The target was the serine/threonine-protein kinase RsbW from Litchfieldia, possibly a single domain of it.

Target sequence: MNPIQMNIQSEEDIERAMFITKNIAEELGYQFKNILQLQLVTEEACTNAYEHCIREGFDSYQVTWNITADSFEIYVTQPGSMFPIIQKEEVILGLRGRGLILMFHIMDKVVVRQQGEYTELYMVKEREESLSEFI

Starting minibinder: NPREKLEEEVEAFVELYGERDPEKAEELREEAERIIDEEPDPEVAVDRIEHAVREILGSGPAYLLRQIYEHLQ

In silico complex, binder last:
């Protein structure tokens, strides 16, 4: 399945990104509460990247959605550099102090890494296999 | 009861954003309660509350509030 990508240049684009997350999550069969949580994470990640771009003078950043058999992935890619991530409890440049903790509570994996001249926030929500046969 | 549902939805929304900004979340709670008291039509009340959320928290949070309301219709 091909990834979906969107360039974000405005606060209105953040709303569009949240709508994309909602549509994908609905198609994957997430319950409404989980869809809201995924949208909240999308909004938090995009807002932090937006504030970073304003602070550093960059014009835009990119959001990517990717669906695999086992997972729903959301990446935010922004220009600029970051300090190496060495201590996971510290706020990464461009993220608010509570935002990273919130993302860890909602998403199954959160990684921030340097990719050349870009910083990537990579988030994964694993798709639940049906365990209802056990119940 | 539509009024009670709107109050419950606002409370859930305020709790969701309270961890990010407790002062703004409380400001929003007070404004939303005032709007609900003043406005008998829940559709008009939610429009006014959405506007307040946009002014206090921003457009993303306002979009999410509208989505929660519409889900329960």
């Amino acid at each position: 399945m091909n990834p979906i990508q969107m360039n974000i240049q405005s606060e209105e684009d953040i709303e569009r990104a949240m709508f994309i997350t909602k549509n994908i999550a609905e198609e994957l069969g997430y319950q409404f509460k989980n869809i809201l949580q995924l949208q909240l994470v999308t909004e938090e990640a995009c807002t932090n990247a937006y504030e970073h771009c304003i602070r550093e003078g960059f014009d835009s950043y990119q959001v990517t959605w990717n669906i695999t058999a086992d997972s729903f992935e959301i990446y935010v890619t922004q220009p600029g550099s970051m300090f190496p991530i060495i201590q996971k409890e510290e706020v990464i440049l461009g993220l608010r102090g509570r935002g990273l903790i919130l993302m860890f509570h909602i998403m199954d994996k959160v990684v921030v890494r340097q990719q050349g001249e870009y910083t990537e926030l990579y988030m994964v929500k694993e798709r639940e296999e049906s365990l209802s046969e056990f119940i | 009861n539509p009024r009670e549902k709107l109050e419950e939805e606002v409370e859930a929304f305020v709790e969701l954003y309270g961890e990010r900004d407790p002062e703004k979340a409380e400001e929003l709670r007070e404004e939303a309660e005032r709007i609900i008291d003043e406005e008998p039509d829940p559709e008009v009340a939610v429009d006014r509350i959405e506007h307040a959320v946009r002014e206090i928290l921003g457009s993303g949070p306002a979009y999410l509030l509208r989505q929660i309301y519409e889900h329960l219709q």

Every structure and outcome here came from computation, and none was measured in an experiment.

The first design changed glutamate 19 to leucine in helix 1 of the starting binder, which could not be placed reliably on the target. The modelled interface improved greatly, and this became the reference. Leu19 lay against target Leu102, so trading a charge for a hydrophobic side chain probably gave the helix a foothold.

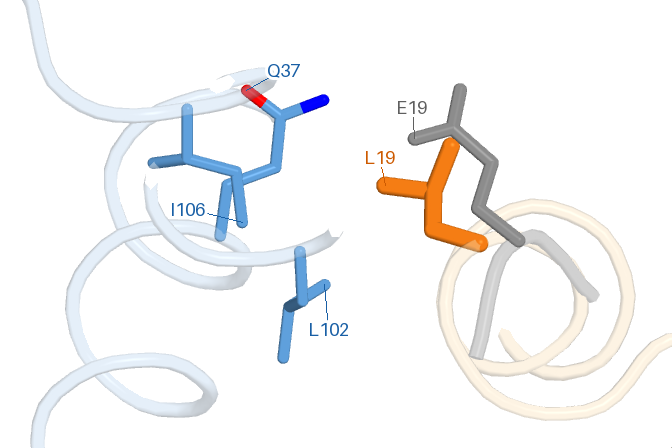
Glutamate 19 to leucine near target Gln37, Leu102 and Ile106, with the old side chain gray, the new one orange and target residues blue. In every panel, a dashed line is a polar contact in that particular model; only those that persist from model to model count as bonds in the text.

Next came glycine 60 to arginine in helix 4, where the glycine only grazed target Met18 and Glu43. The design ranked better and became the reference. Arg60 formed salt bridges with target Glu11 and Glu43, hydrogen-bonded to Thr47, and rested on Ile14, Glu15 and Met18. A long, positive side chain apparently suited this acidic patch.

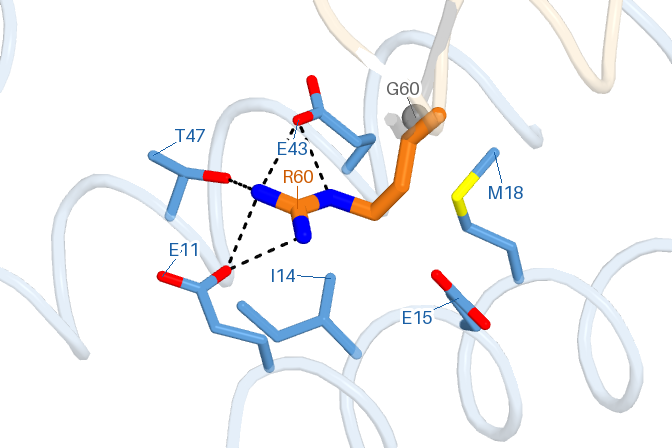
Glycine 60 to arginine, with target Glu11, Ile14, Glu15, Met18, Glu43 and Thr47.

Further along helix 4, histidine 71 to tyrosine replaced a ring that packed against target Phe32. This was computed to be highly unfavorable. Tyr71 merely brushed target Glu26, while binder Phe13 gained target Leu36 and binder Arg20 lost target Leu102. The larger ring may have shifted the whole binder.

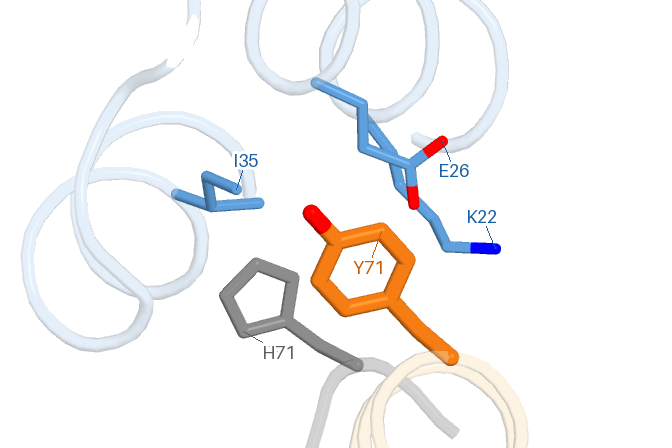
Histidine 71 to tyrosine near target Lys22, Glu26 and Ile35, with the old binder laid onto the new pose.

Histidine 71 to asparagine put a small amide in place of the same ring beside target Phe32. The design ranked far worse, with no dependable binding mode. Taken with the tyrosine, this suggested that histidine's particular size and shape mattered, and that polarity or aromaticity alone was not enough.

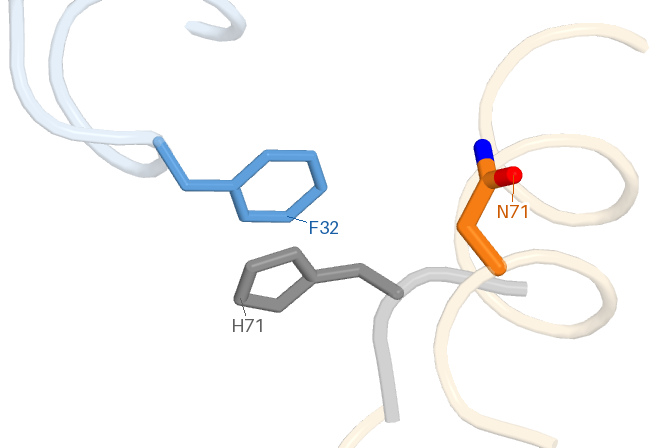
Histidine 71 to asparagine, laid onto the earlier pose beside target Phe32.

Arginine 20 to leucine was then paired with aspartate 21 to alanine. Arg20, in helix 1, had formed salt bridges with target Glu43 and Glu44 and leaned on Leu40 and Leu102, whereas Asp21, in the following loop, hardly reached target Arg98. The pair was predicted to be very harmful, and the binder's position became uncertain. The missing salt bridges were a likely cause, though the substitutions were not separated.

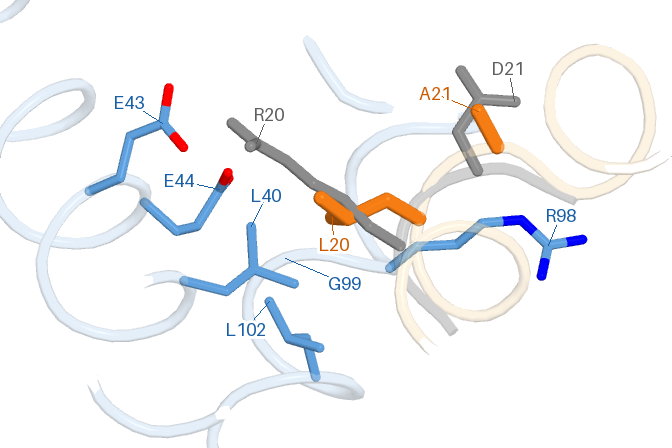
Arginine 20 to leucine and aspartate 21 to alanine, with target Leu40, Glu43, Glu44, Arg98 and Leu102.

Another design combined leucine 16 to phenylalanine with tyrosine 17 to phenylalanine, both in helix 1. Leu16 had sat against target Leu36, Gln37 and Leu40, and Tyr17 against Leu40. The modelled interface deteriorated sharply. Phe16 lost Leu36, Phe17 made no lasting contact, and a salt bridge from binder Glu15 to target Lys33 disappeared. Either substitution could have unsettled the helix's fit.

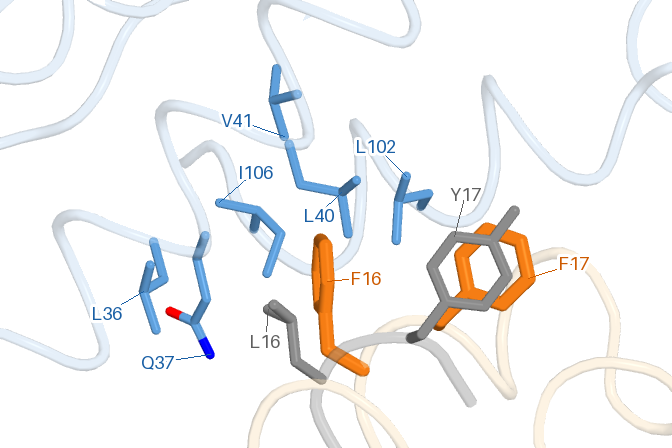
Leucine 16 and tyrosine 17 each to phenylalanine, with target Leu36, Gln37 and Leu40.

Arginine 20 to isoleucine altered only the residue bridging target Glu43 and Glu44. It ranked far worse. Ile20 still touched target Leu40 and Leu102 but could form neither salt bridge, which implied that hydrophobic packing could not stand in for the charge.

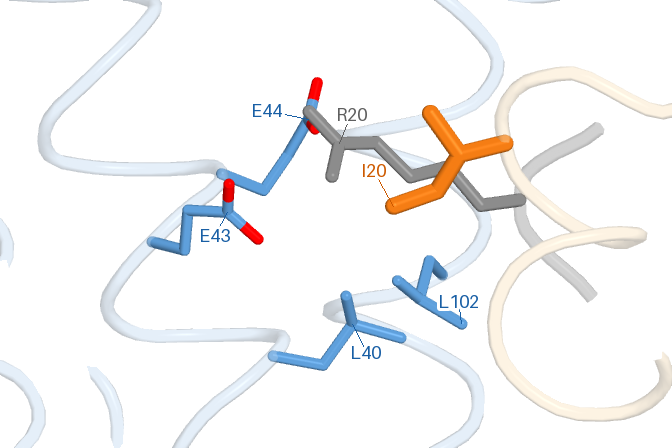
Arginine 20 to isoleucine, with target Leu40, Glu43, Glu44 and Leu102.

Arginine 20 to leucine returned, this time with tyrosine 63 to phenylalanine in helix 4. Arg20 held the two target glutamates, while Tyr63 had no consistent partner. The combination was computed to be strongly unfavorable and gave no trustworthy pose. As with the isoleucine, removing the charge at position 20 was the simplest explanation.

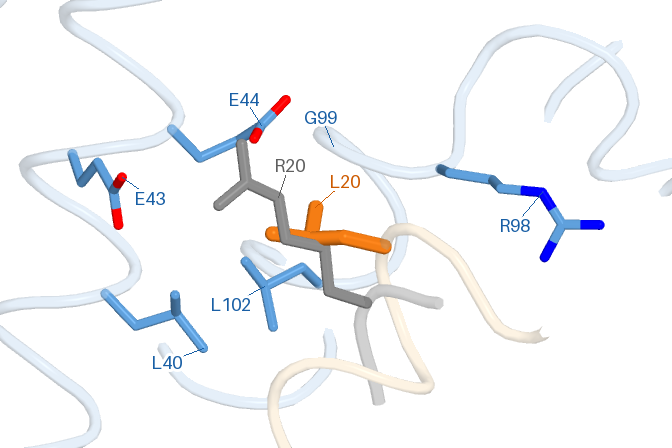
Arginine 20 to leucine, with target Leu40, Glu43, Glu44, Arg98 and Leu102.

A broader design made four substitutions: arginine 20 to asparagine, arginine 60 to asparagine, leucine 64 to isoleucine and histidine 71 to leucine. The arginines had engaged target Glu11, Glu43 and Glu44 between them, Leu64 had touched target Met18, Gln39 and Leu40, and His71 had met target Phe32. The design ranked much worse and could not be positioned with confidence. Losing both charges probably contributed, but no single substitution could be blamed.

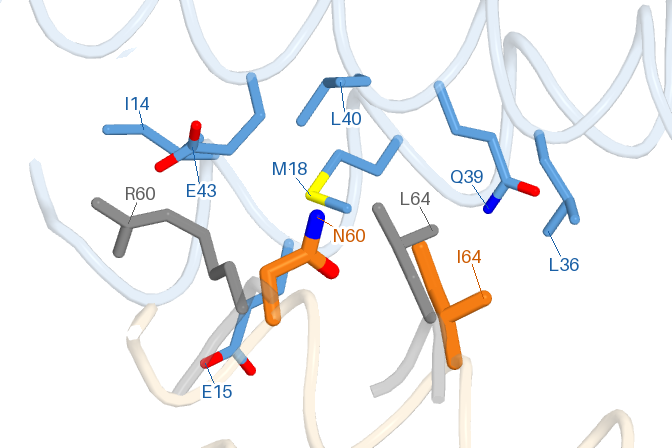
Arginine 60 to asparagine and leucine 64 to isoleucine, laid onto the earlier pose near target Met18, Gln39, Leu40 and Glu43.

Leucine 16 to lysine introduced a charge where the binder met target Leu36, Gln37 and Leu40. It was predicted to be very harmful. Lys16 instead lay against target His105 and hydrogen-bonded to it, and binder Glu15 lost target Lys33. The largely hydrophobic patch seemed to need a nonpolar partner that fitted it.

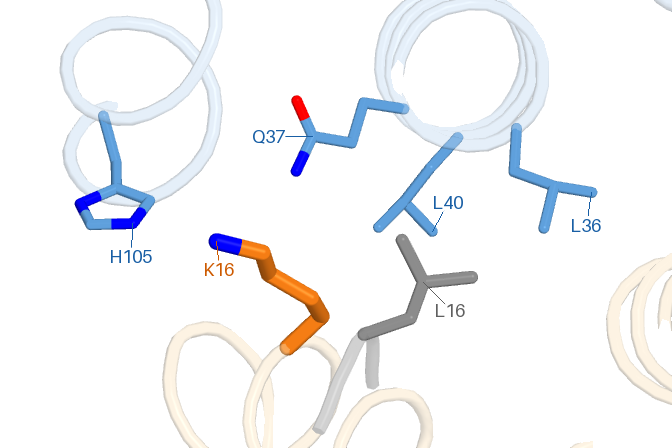
Leucine 16 to lysine, with target Leu36, Gln37, Leu40 and His105.

In helix 4, proline 61 to methionine was joined by glutamine 67 to leucine. Pro61 had no regular contact, while Gln67 lay on target Lys22 and hydrogen-bonded to Gln39. The modelled interface improved, making this the reference. Met61 reached target Leu40 and Glu43, and Leu67 packed against target Lys22 and Phe32.

Elsewhere, binder Leu64 gained target Leu36, binder Leu16 exchanged Leu36 for target Leu102, and the backbone of binder Leu19 hydrogen-bonded to target Arg98. Binder Glu15 and Tyr17 lost their partners. The added hydrophobic packing plausibly outweighed these losses, although each substitution's share was unknown.

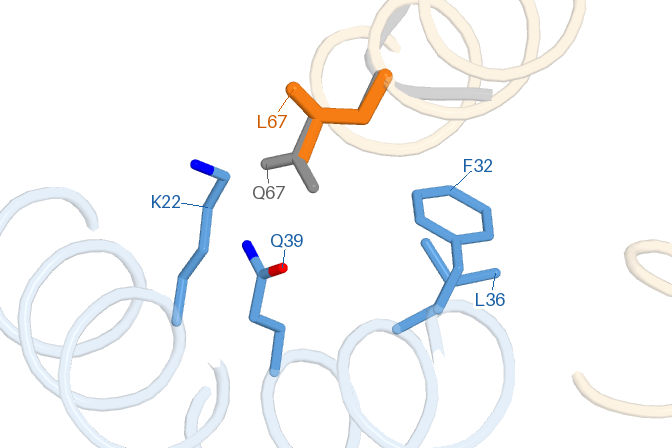
Glutamine 67 to leucine, with target Lys22, Phe32, Leu36 and Gln39.

Glutamate 15 to lysine reversed a charge in helix 1 that now had no stable target partner. This was predicted to be harmless but brought no gain, so the reference stayed. Lys15 found no partner either, which probably explained the indifference.

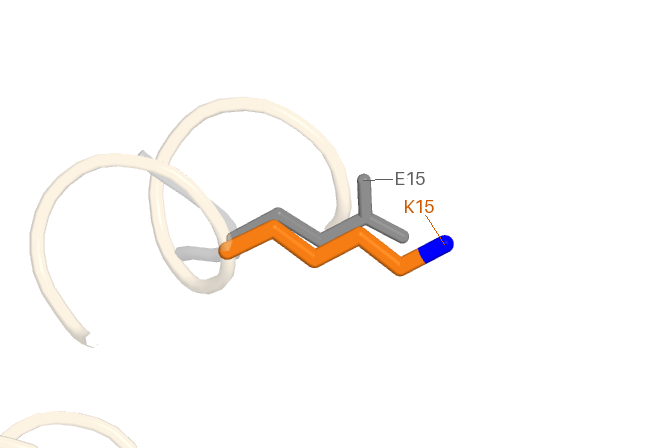
Glutamate 15 to lysine, with no target residue close enough to draw.

The next design combined arginine 3 to glutamate and glycine 18 to alanine in helix 1, aspartate 21 to serine in the loop, and proline 42 to valine in helix 3. Only Gly18 had touched the target, faintly, at Arg98. The set was computed to be favorable and became the reference.

None of the new residues made a persistent contact. However, binder Glu15 regained target Lys33, Leu16 moved back from target Leu102 to Leu36, and Leu19 gained target Gln37 while losing its hydrogen bond to Arg98. Binder Arg20 packed less against target Glu44 but kept the salt bridge. The contacts did not clearly explain the gain, though alanine might have steadied helix 1.

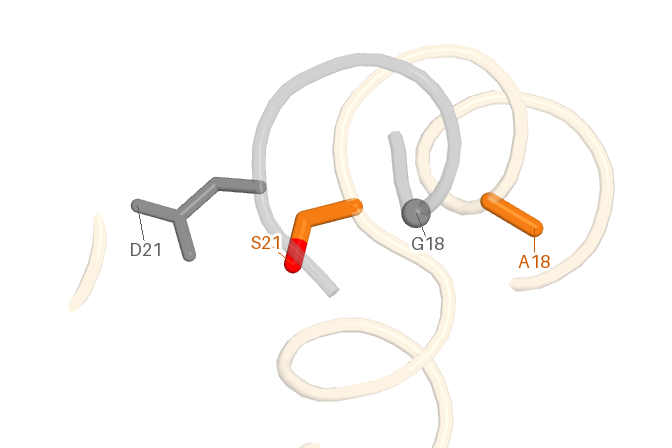
Glycine 18 to alanine and aspartate 21 to serine, with no target residue close enough to draw.

Leucine 16 to valine came with leucine 19 to tryptophan. Leu16 had covered target Leu36, Gln37 and Leu40, and Leu19 had met target Gln37 and Ile106. The modelled interface deteriorated badly. Val16 scarcely reached Leu40, while Trp19 settled against target Ile101, Leu102 and His105, hydrogen-bonding to the histidine. Binder Pro22 also packed on target Arg98. These new contacts apparently could not replace those of the two leucines.

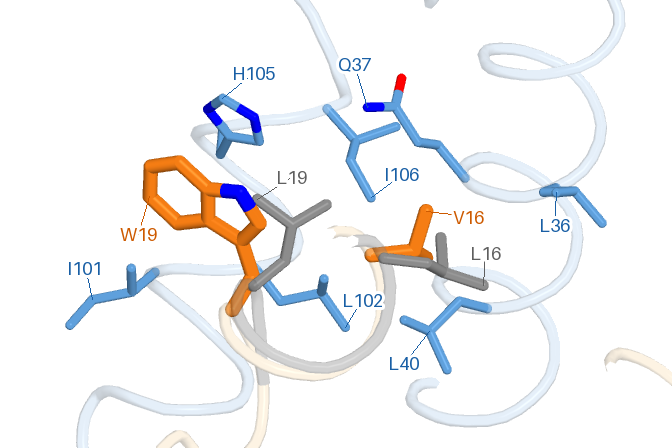
Leucine 16 to valine and leucine 19 to tryptophan, with target Leu36, Leu40, Ile101, Leu102, His105 and Ile106.

In helix 2, proline 22 to lysine changed a residue that just skimmed target Arg98. The design ranked about level with the reference, which was retained. The lysine held no target contact, suggesting that this position contributed little.

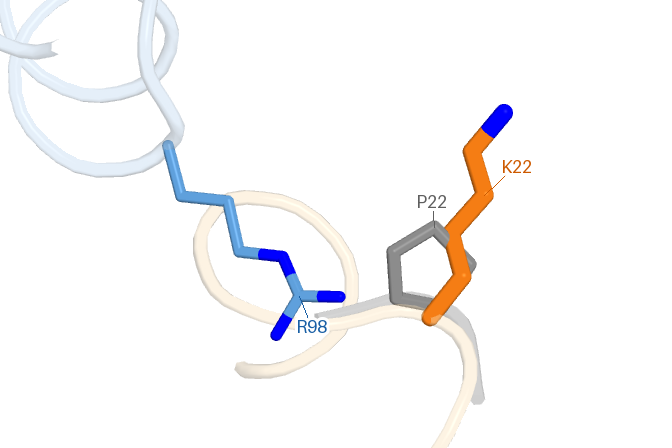
Proline 22 to lysine, with target Arg98.

Leucine 16 to alanine and methionine 61 to serine shortened two side chains. Both had touched target Leu40, with Leu16 also on Leu36 and Gln37, and Met61 on Glu43. This was predicted to be severely harmful, leaving no reliable pose. Stripping hydrophobic cover from Leu40 on both helices was a plausible reason.

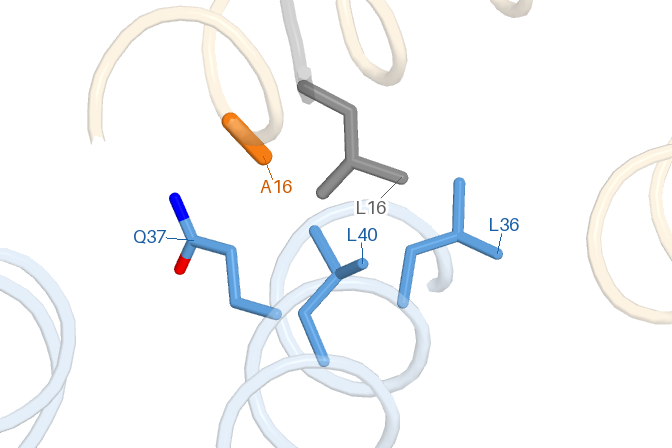
Leucine 16 to alanine, with target Leu36, Gln37 and Leu40.

Glutamate 23 to histidine affected another helix 2 residue in marginal contact with target Arg98. The modelled interface was essentially unchanged, and the reference stood. His23 had no lasting partner, so this position also appeared peripheral.

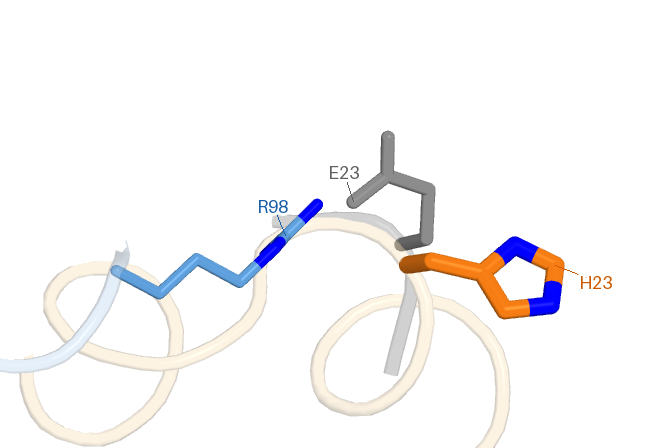
Glutamate 23 to histidine, with target Arg98.

Proline 22 to threonine was combined with leucine 64 to tyrosine. Pro22 lay at the fringe by target Arg98, and Leu64 sat against target Met18 and Gln39. The design ranked far worse, and its placement was uncertain. Since position 22 had tolerated lysine, crowding by Tyr64 was the likelier cause, though it was not tested alone.

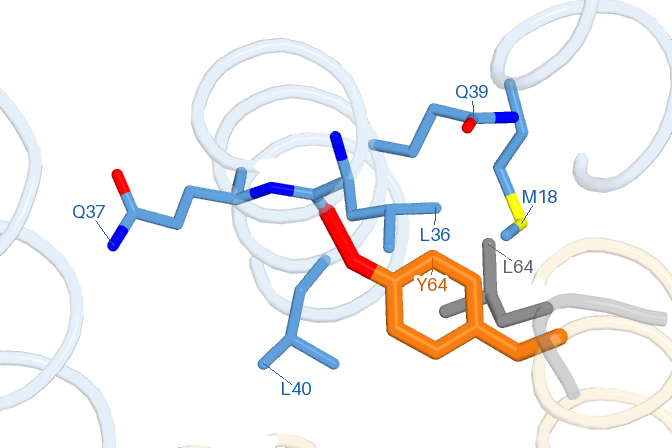
Leucine 64 to tyrosine, with target Met18, Leu36, Gln37, Gln39 and Leu40.

Proline 22 to lysine and glutamate 23 to lysine accompanied arginine 60 to leucine and methionine 61 to tryptophan. The first two positions grazed target Arg98, Arg60 bridged target Glu11 and Glu43, and Met61 lay on target Leu40 and Glu43. The set was computed to be highly unfavorable, with no convincing binding mode. Lost salt bridges at 60 and extra bulk at 61 were both possible reasons.

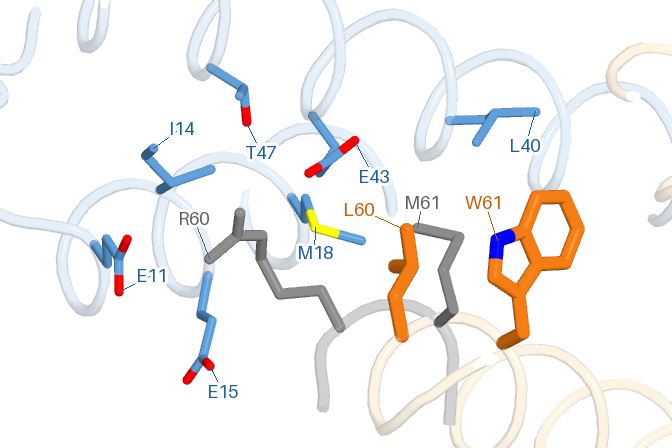
Arginine 60 to leucine and methionine 61 to tryptophan, with target Glu11, Met18, Leu40, Glu43 and Thr47.

The best design was therefore the reference carrying Glu3, Ala18, Leu19, Ser21, Val42, Arg60, Met61 and Leu67. It ranked far better than the start, and its interface was predicted with confidence.

Final sequence: NPEEKLEEEVEAFVELYALRSPEKAEELREEAERIIDEEPDVEVAVDRIEHAVREILGSRMAYLLRLIYEHLQ

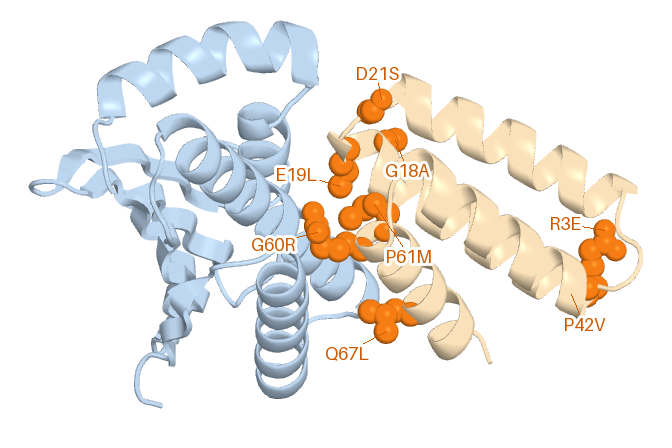
The whole final complex, with the target pale blue, the binder pale orange and side chains that differ from the start as orange spheres.

The predictions favored an interface carried by binder helices 1 and 4, with two arginines facing the target's acidic patch: Arg20 for Glu43 and Glu44, and Arg60 for Glu11 and Glu43. Beside them, they favored medium-sized hydrophobic side chains. Binder Leu16 and Met61 shared target Leu40, Leu19 met target Gln37 and Ile106, Leu64 met target Met18 and Gln39, and Leu67 lay on target Lys22. Binder His71 and Ile68 covered target Phe32, with further contacts from binder Tyr63 to target Met18 and binder Glu15 to target Lys33.

Binder positions 22 and 23 each tolerated a substitution, as did 15 while it was unpaired. The predictions argued against removing either arginine, replacing His71, or putting a charge at 16. They also disfavored resizing Leu16 and adding large aromatics at 19, 61 or 64, though those substitutions were only seen in combination with others.